The target was a cupin domain-containing protein from Actinomycetota.

Target sequence: MADGFTHVRADDVERRERKGGGPASQDFAGATGCEEMTCRVWVFHPGDQMAYHRHHSQEELYHLIAGGPQEMLIEGEVVVIEDGDWLRVGKDTTRRIQNNSDRDGHWLIVGAPPGTGITDGIRIDPETGQEIPRT

Starting binder sequence: DIEEQKEIVKEIKERLGDLAEIKKVEYDDDFLIIEVEVNGKNFIVVVNDFGEVKIYRKVDGRVKKAFYAAVDIGDDAKAVEVVVKFLKEQA

The predicted pose of the binder on its target:
């Protein structure tokens, strides 16, 4: 029995700004009703960065759509990402997108399993390597 | 902000009363997470700083998205409204 499909046009999925600033996002997994994965398109403005973090269960696939070169901090190493590059990051690998350029960086990030979503992330202090507990 | 998150939890609890049992609340700079039981069903409610409300059904440690809404950023009253409406429908 077919489970069907959901088609959205990118322009119909609102790009939402984060309260307090930071990268903007469109939630395509939310817009299409995906049950087994997360999927967002992000815009990182100059100076934007994500939390330095790893996951309990989720592996992620990163793709730089535009605005390269961009940087990821991965286990203390700065990795330069060019337009069109793909990077898989396992759940236990600590990572952060950081836009140190003067351009917007456009990223597709897909993750699975979805887990409990936000509770799957483990924030890490980049100076000490220690977990930063939730408040 | 955490004080706004606490007010959201308070309003949800008040409006649901005995229909819902709050199991756990996690406060975070970016999002509020509430574990709640209604009519024997376990849910995880997430309200994030994009104004997105997501509710997952939890069965045997697995989760499945059951609800999504986007409200105006900062419209806590609307966030509470959509959460309460969904959970009452589960009773």
């Amino acid at each position: 029995m077919a489970d069907g499909f959901t088609h959205v046009r990118a322009d119909d999925v609102e790009r939402r700004e984060r309260k307090g600033g930071g990268p903007a996002s469109q939630d395509f997994a939310g817009a299409t009703g995906c049950e087994e994965m997360t999927c967002r398109v992000w815009v990182f403005h100059p100076g934007d960065q994500m939390a330095y973090h790893r996951h309990h269960s989720q592996e992620e696939l990163y793709h730089l759509i535009a605005g390269g070169p961009q940087e990821m901090l991965i286990e203390g190493e700065v990795v330069v990402i060019e337009d069109g590059d793909w990077l898989r990051v396992g759940k236990d690998t600590t990572r952060r997108i950081q836009n140190n350029s003067d351009r917007d960086g456009h990223w597709l990030i897909v993750g699975a399993p979805p887990g409990t979503g936000i509770t799957d992330g483990i924030r890490i202090d980049p100076e000490t390597g220690q977990e930063i507990p939730r408040t | 902000d955490i004080e706004e998150q606490k007010e959201i939890v308070k309003e949800i609890k008040e409006r649901l009363g005995d229909l819902a049992e709050i199991k756990k609340v996690e406060y975070d700079d970016d999002f509020l997470i509430i574990e709640v039981e209604v009519n024997g069903k376990n849910f995880i409610v997430v309200v994030n700083d994009f104004g997105e409300v997501k509710i997952y059904r939890k069965v045997d440690g697995r989760v499945k998205k059951a609800f999504y809404a986007a409200v105006d950023i900062g419209d806590d009253a609307k966030a509470v409204e959509v959460v309460v409406k969904f959970l009452k429908e589960q009773a």

All structures and outcomes described here were computational predictions, not assay measurements.

## Variant 1: position 52

Binder glutamate 52 was changed to lysine. On strand 4, the glutamate had formed a salt bridge with target Arg40 and lain against Arg16, near the like-charged Asp27. The binder bearing this change was predicted to fall far short of its parent, the starting design, and could not be placed reliably on the target. Charge reversal probably turned attraction to the arginines into repulsion.

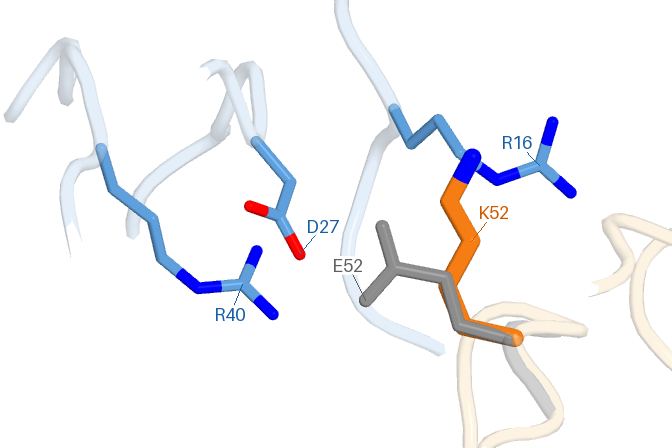
Glutamate 52 to lysine, laid onto the parent's pose near target Arg16, Asp27 and Arg40, with the old side chain gray, the new one orange and target residues blue. The close-ups each come from a single predicted structure, whose polar contacts are dashed; the text goes by what most predictions agree on, which may be fewer bonds.

## Variant 2: positions 50 and 52

Two binder changes were combined: phenylalanine 50 to glycine and glutamate 52 to aspartate. Phe50, in a loop, had contacted target Arg16, Glu17, Arg18, Ser25 and Trp42, while Glu52 had paired with target Arg40. The computed verdict was strongly destabilizing for binding, and the parent was kept. No dependable binding geometry emerged. Loss of the ring, shortening of the acid, or both could have been responsible.

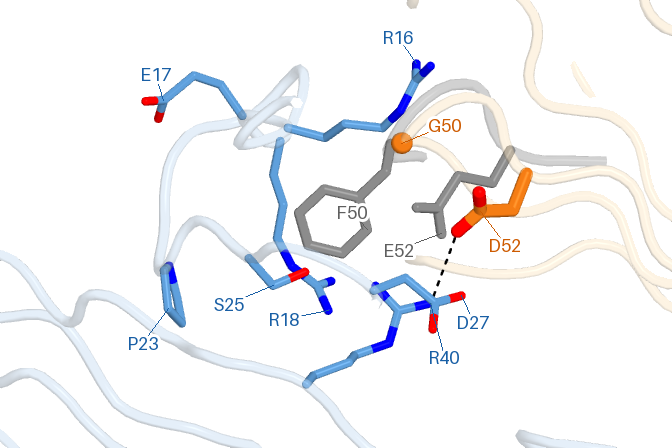
Phenylalanine 50 to glycine and glutamate 52 to aspartate, near target Arg16, Arg18 and Arg40.

## Variant 3: position 70

Binder alanine 70, which grazed target Arg16 from strand 5, was changed to proline. In short, better binding was predicted, and this variant became the parent. Pro70 rested against target Arg16. Binder Lys64 gained a salt bridge with target Glu36, binder Asp30 lost one with target Arg18, and binder Phe50 exchanged target Ser25 for Arg40. The compact ring may have supported Arg16 while stiffening the binder backbone.

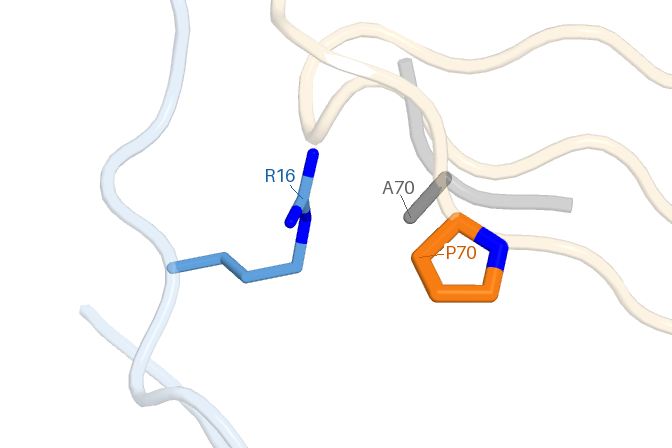
Alanine 70 to proline, beside target Arg16.

## Variant 4: position 70

Binder proline 70, which lay against target Arg16, was changed to tryptophan. With this swap the design ended up a much weaker binder in the prediction, so proline was retained. The complex was too uncertain for contacts to be assigned. The indole was possibly too large for the site, and proline's backbone restraint was also gone.

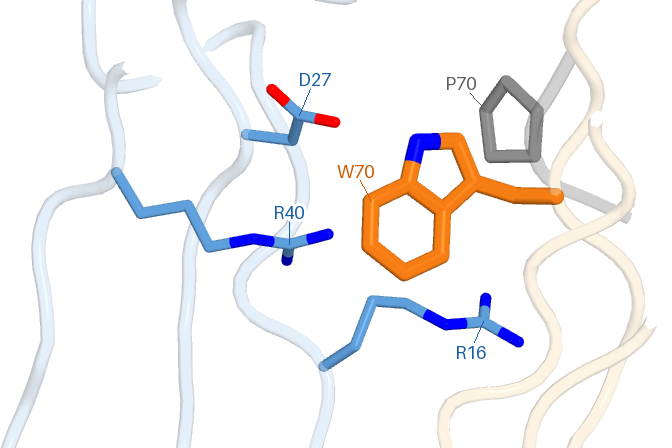
Proline 70 to tryptophan, with target Arg16, Asp27 and Arg40.

## Variant 5: position 63

Binder valine 63, on strand 5 against target Gly115, was changed to aspartate. The resulting binder was predicted to perform like the parent and was not carried forward. Asp63 hydrogen-bonded to target Thr116 and the backbone of Gly117, but salt bridges from binder Glu26 and Lys64 to target Arg134 and Glu36, respectively, disappeared. Gains and losses may have cancelled.

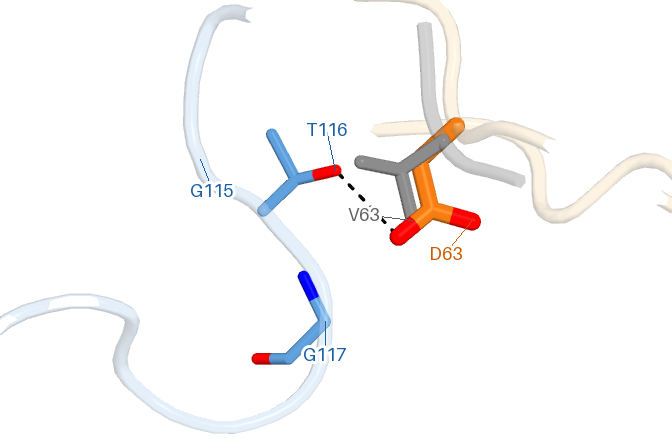
Valine 63 to aspartate, with target Gly115, Thr116 and Gly117.

## Variant 6: position 27

Binder tyrosine 27, on strand 1 and in marginal contact with target Thr135, was changed to glutamine. The change was computed to be neutral for binding, and the parent stood. Glutamine likewise only brushed Thr135, suggesting that neither side chain contributed much.

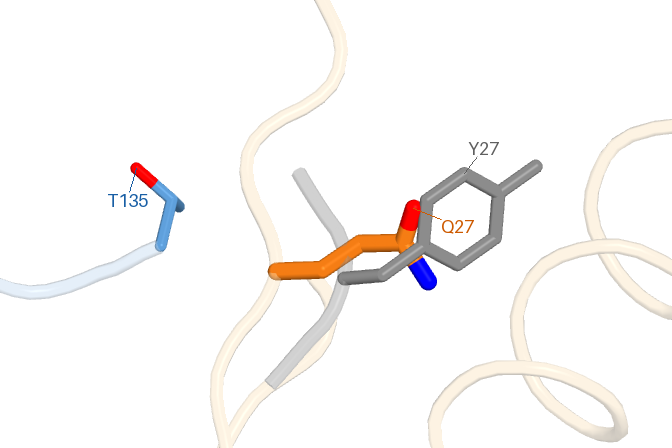
Tyrosine 27 to glutamine, beside target Thr135.

## Variant 7: positions 26 and 51

Binder glutamate 26 was changed to alanine, and glycine 51 to asparagine. Glu26, on strand 1, had formed a salt bridge with target Arg134, while Gly51, on strand 4, had scarcely reached target Arg16. The prediction came down to better binding, and the variant became the parent.

Ala26 made no persistent contact, whereas Asn51 lay against target Lys19 and hydrogen-bonded to it. Binder Glu52 gained contact with target Arg16, while binder Ile33 and Ile73 lost target Thr119 and Lys19, respectively. The new amide contact offered a plausible explanation, but neither change was tested alone.

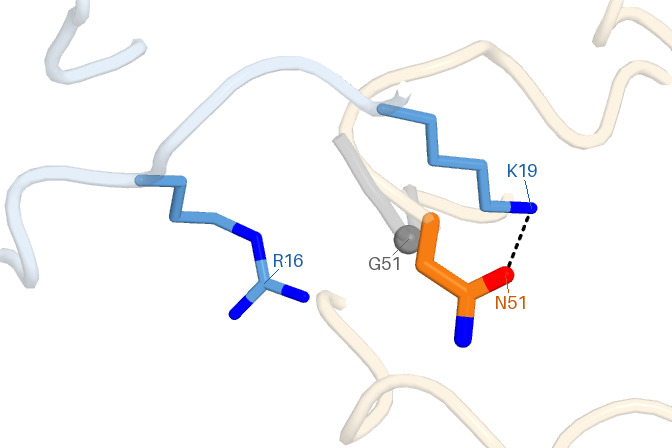
Glycine 51 to asparagine, with target Arg16 and Lys19.

## Variant 8: position 50

Binder phenylalanine 50 was changed to alanine. It had been nestled among target Arg16, Glu17, Arg18, Ser25, Arg40 and Trp42. The swap left a far weaker predicted binder and was discarded. Ala50 kept only its backbone hydrogen bond to target Arg16, and binder Asn51 lost hold of target Lys19. A methyl group presumably could not fill the space occupied by the ring.

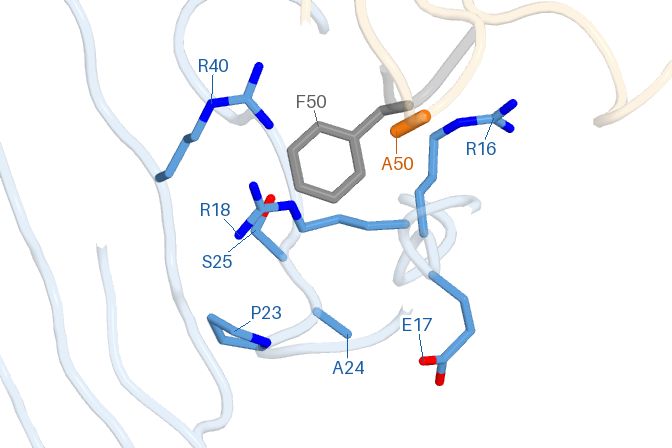
Phenylalanine 50 to alanine, with target Arg16, Glu17, Arg18, Ser25 and Arg40.

## Variant 9: position 54

Binder lysine 54, on strand 4, was changed to arginine. The lysine had formed a salt bridge with target Asp27, close to the positively charged Arg40. In the prediction, this binder greatly underperformed the parent, which was kept. Arg54 preserved both relationships, but binder Ile44 and Phe50 lost contact with target Thr116 and Arg40, respectively, and binder Asn51 lost its hydrogen bond to target Lys19. The larger guanidinium group may have disturbed the surrounding fit despite its conserved charge.

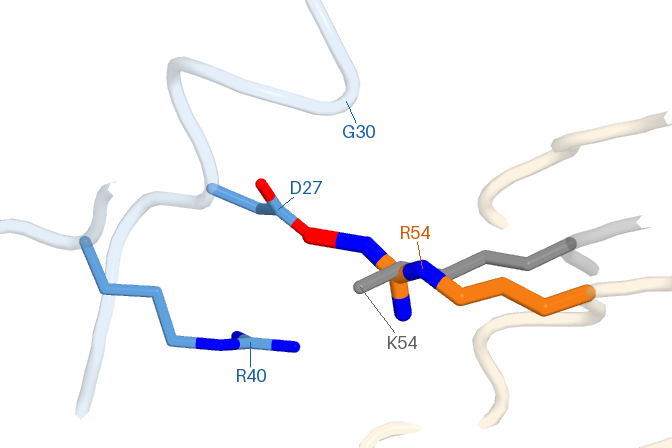
Lysine 54 to arginine, with target Asp27, Gly30 and Arg40.

## Variant 10: position 30

Binder aspartate 30, a loop residue that skimmed target Lys19, was changed to asparagine. The computed effect on binding was neutral, and aspartate was retained. Asn30 made the same slight contact, so the negative charge appeared dispensable in this parent.

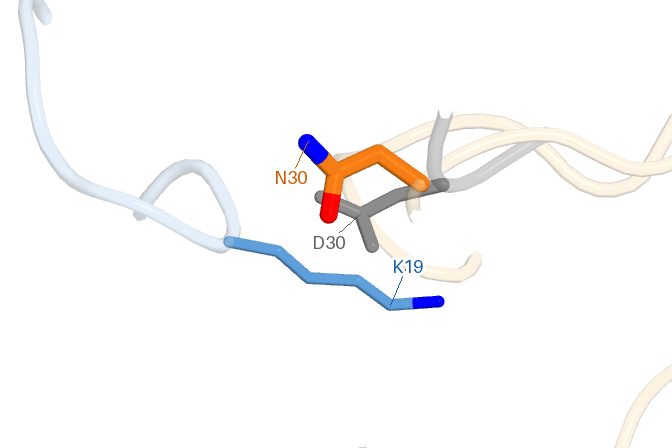
Aspartate 30 to asparagine, beside target Lys19.

## Variant 11: position 70

Binder proline 70, still against target Arg16, was changed to tryptophan in the parent carrying Ala26 and Asn51. Put briefly, far worse binding was predicted, and the change was dropped. As in variant 4, no reliable arrangement of the complex was found, suggesting that the difficulty lay with the substitution itself in either background.

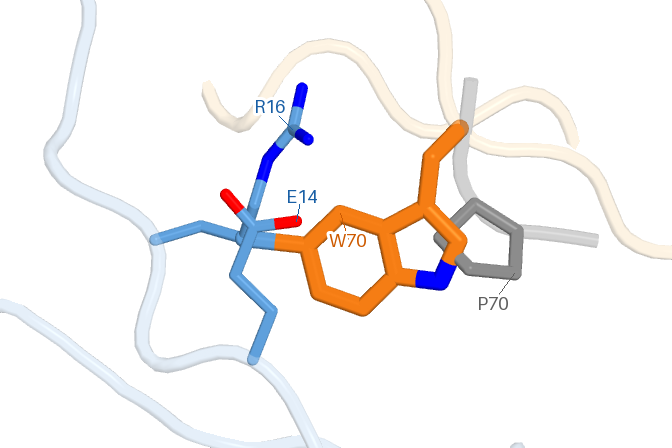
Proline 70 to tryptophan, with target Glu14 and Arg16.

## Variant 12: position 70

Binder proline 70, the neighbor of target Arg16, was next changed to tyrosine. This produced a weaker modelled binder, and proline stayed. Tyr70 maintained the Arg16 contact and hydrogen-bonded to target Asp27, but the binder shifted. It gained salt bridges to target Arg18 and Lys19, while binder Ile44 and Lys64 parted from target Thr116 and Glu36, respectively. Accommodating an aromatic ring apparently cost more than the new bonds returned.

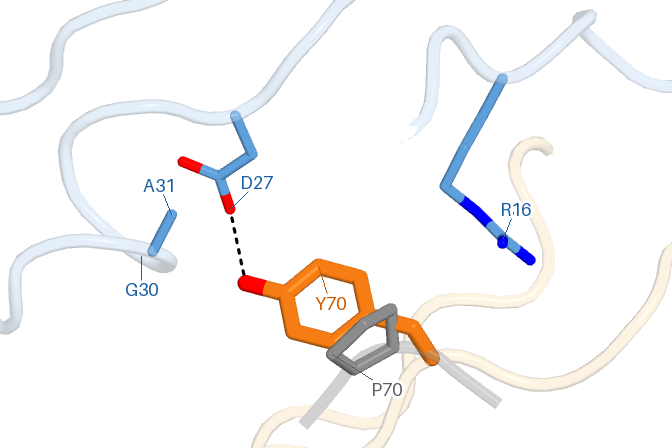
Proline 70 to tyrosine, with target Arg16, Asp27, Gly30 and Ala31.

## Variant 13: position 50

Binder phenylalanine 50, whose contacts included target Arg16, Arg18, Arg40 and Trp42, was changed to aspartate. The binder bearing aspartate was predicted to fare far worse than the parent and was set aside. Its placement could not be established. Although the nearby arginines offered a complementary charge, the site seemed to need a broad ring, which can stack against arginine and tryptophan side chains.

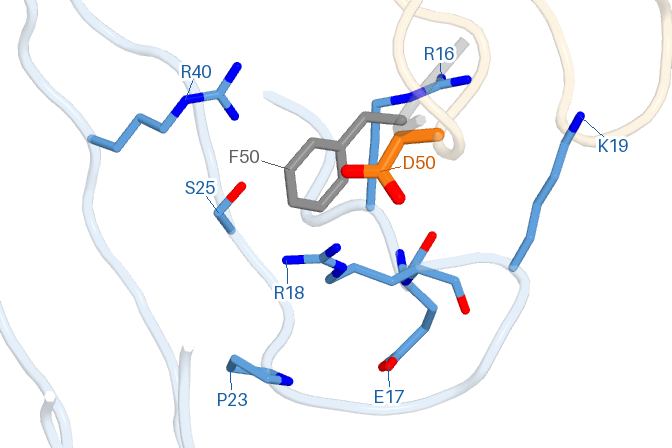
Phenylalanine 50 to aspartate, with target Arg16, Arg18, Lys19 and Arg40.

## Variant 14: position 33

Binder isoleucine 33, on strand 2 against target Ile118, was changed to phenylalanine. The predicted verdict was neutral for binding, leaving the parent in place. Phe33 contacted both Ile118 and Thr119 of the target. This helical patch appeared to accept either hydrophobic side chain without rewarding extra bulk.

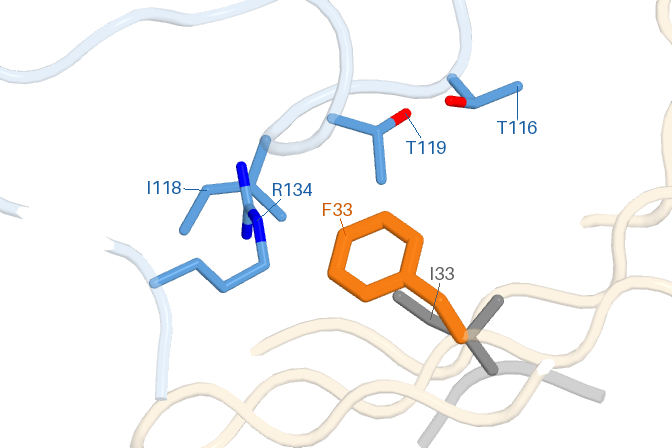
Isoleucine 33 to phenylalanine, with target Thr116, Ile118, Thr119 and Arg134.

## Variant 15: position 52

Binder glutamate 52, which paired with target Arg40 and touched Arg16, was changed to tryptophan. The upshot was much poorer expected binding, and glutamate was kept. No trustworthy bound structure was obtained. Tryptophan could not replace the salt bridge and probably crowded this charged site.

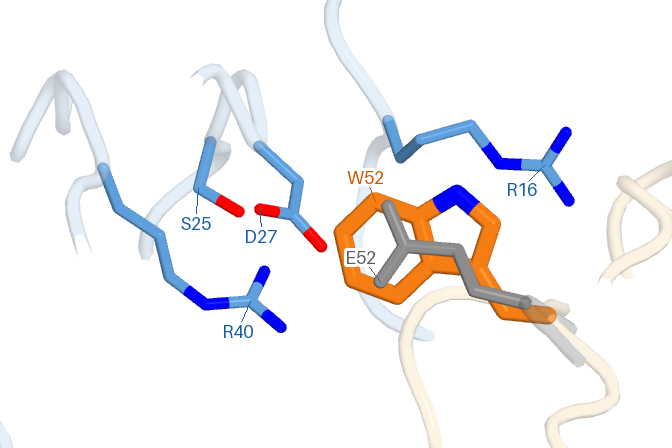
Glutamate 52 to tryptophan, with target Arg16, Ser25, Asp27 and Arg40.

## Variant 16: position 48

Binder asparagine 48, on strand 3 and only lightly touching target Lys19 and Arg40, was changed to threonine. The design ended up a far weaker predicted binder and was not retained. Thr48 had no consistent target contact, and binder Glu52 lost contact with target Arg16. These small differences did not explain so large an effect, although Asn48 may have helped shape the adjoining binder loop that carried Phe50.

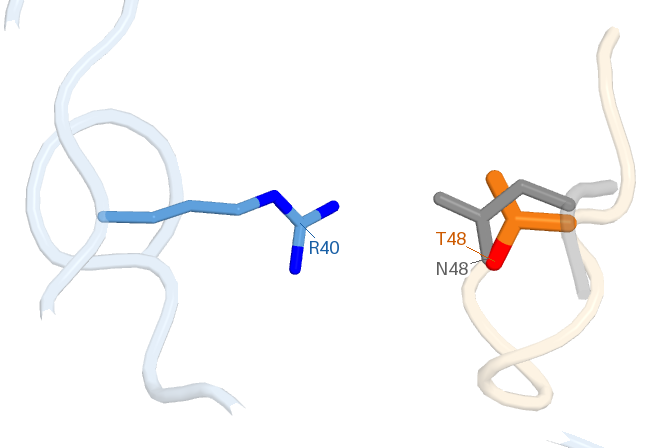
Asparagine 48 to threonine, beside target Arg40.

## Variant 17: position 65

Binder lysine 65, on strand 5, was changed to glutamine. Its backbone had hydrogen-bonded to that of target Glu35. This binder was predicted to outperform the parent and replaced it. Gln65 kept that bond, added hydrogen bonds to the backbone of target Cys34 and Met37, and lay against Glu35 and Pro114, although binder Glu52 lost contact with target Arg16. An amide, able both to donate and to accept hydrogen bonds, probably suited the exposed backbone of this target loop.

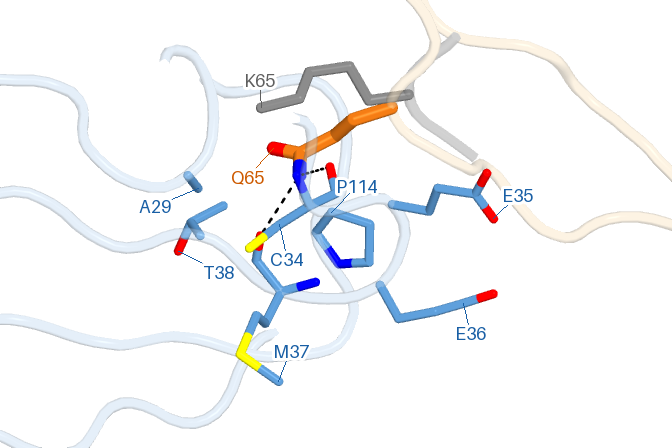
Lysine 65 to glutamine, with target Cys34, Glu35, Met37 and Pro114.

## Variant 18: position 65

Binder glutamine 65, which engaged target Cys34, Glu35, Met37 and Pro114, was changed to valine. The change was modelled as neutral for binding, and glutamine was retained. Val65 lacked the side-chain hydrogen bonds but kept the backbone bond and the close fit against target Glu35 and Pro114, while binder Glu52 regained target Arg16. Glutamine's advantage over lysine may therefore have owed more to that shared fit than to its extra hydrogen bonds.

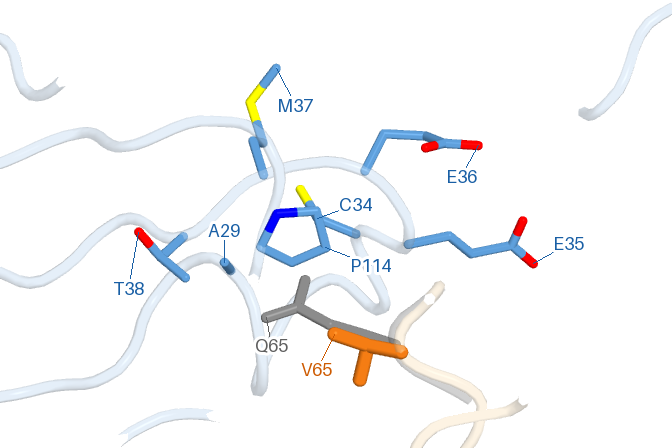
Glutamine 65 to valine, with target Cys34, Glu35, Met37 and Pro114.

## Final design and predicted preferences

Variant 17 was the best design overall, with a confidently modelled interface and far better predicted binding than the start. It carried four changes: glutamate 26 to alanine, glycine 51 to asparagine, lysine 65 to glutamine and alanine 70 to proline.

Final binder sequence: DIEEQKEIVKEIKERLGDLAEIKKVAYDDDFLIIEVEVNGKNFIVVVNDFNEVKIYRKVDGRVKQAFYAPVDIGDDAKAVEVVVKFLKEQA

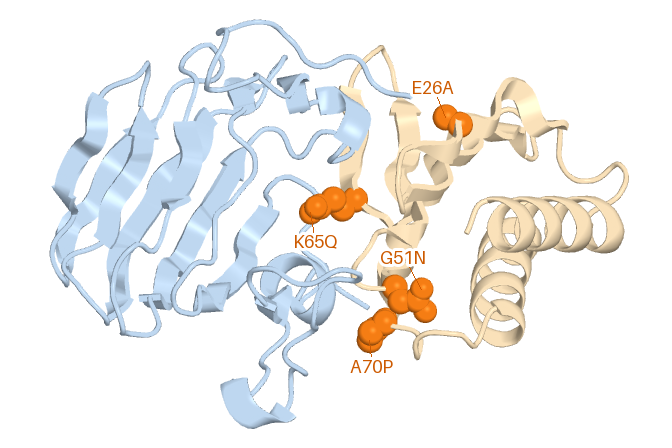
The final complex, with the target pale blue, the binder pale orange and side chains differing from the start shown as orange spheres.

The predictions favored an interface built around binder Phe50, an aromatic ring set among target Arg16, Arg18, Arg40 and Trp42. Beside it they favored matched charges, with binder Glu52 facing target Arg40 and binder Lys54 facing target Asp27. On strand 5, they preferred a compact proline at position 70 against target Arg16, and glutamine or valine at position 65 against target Glu35 and Pro114. Binder Ala26 and Asn51 were supported only as a pair, and in the final model Asn51 made a backbone hydrogen bond to target Arg16 in place of its Lys19 contacts.

Binder positions 27, 30, 33 and 63 each tolerated the one alternative tried, even where it added contacts without benefit. The changes to avoid, according to the predictions, were removing the ring at position 50, placing a positive or bulky aromatic residue at 52, and putting a large aromatic at 70. Two seemingly mild changes, lysine 54 to arginine and asparagine 48 to threonine, were also strongly disfavored, suggesting that this part of the binder needed the appropriate side-chain shape as well as charge and polarity.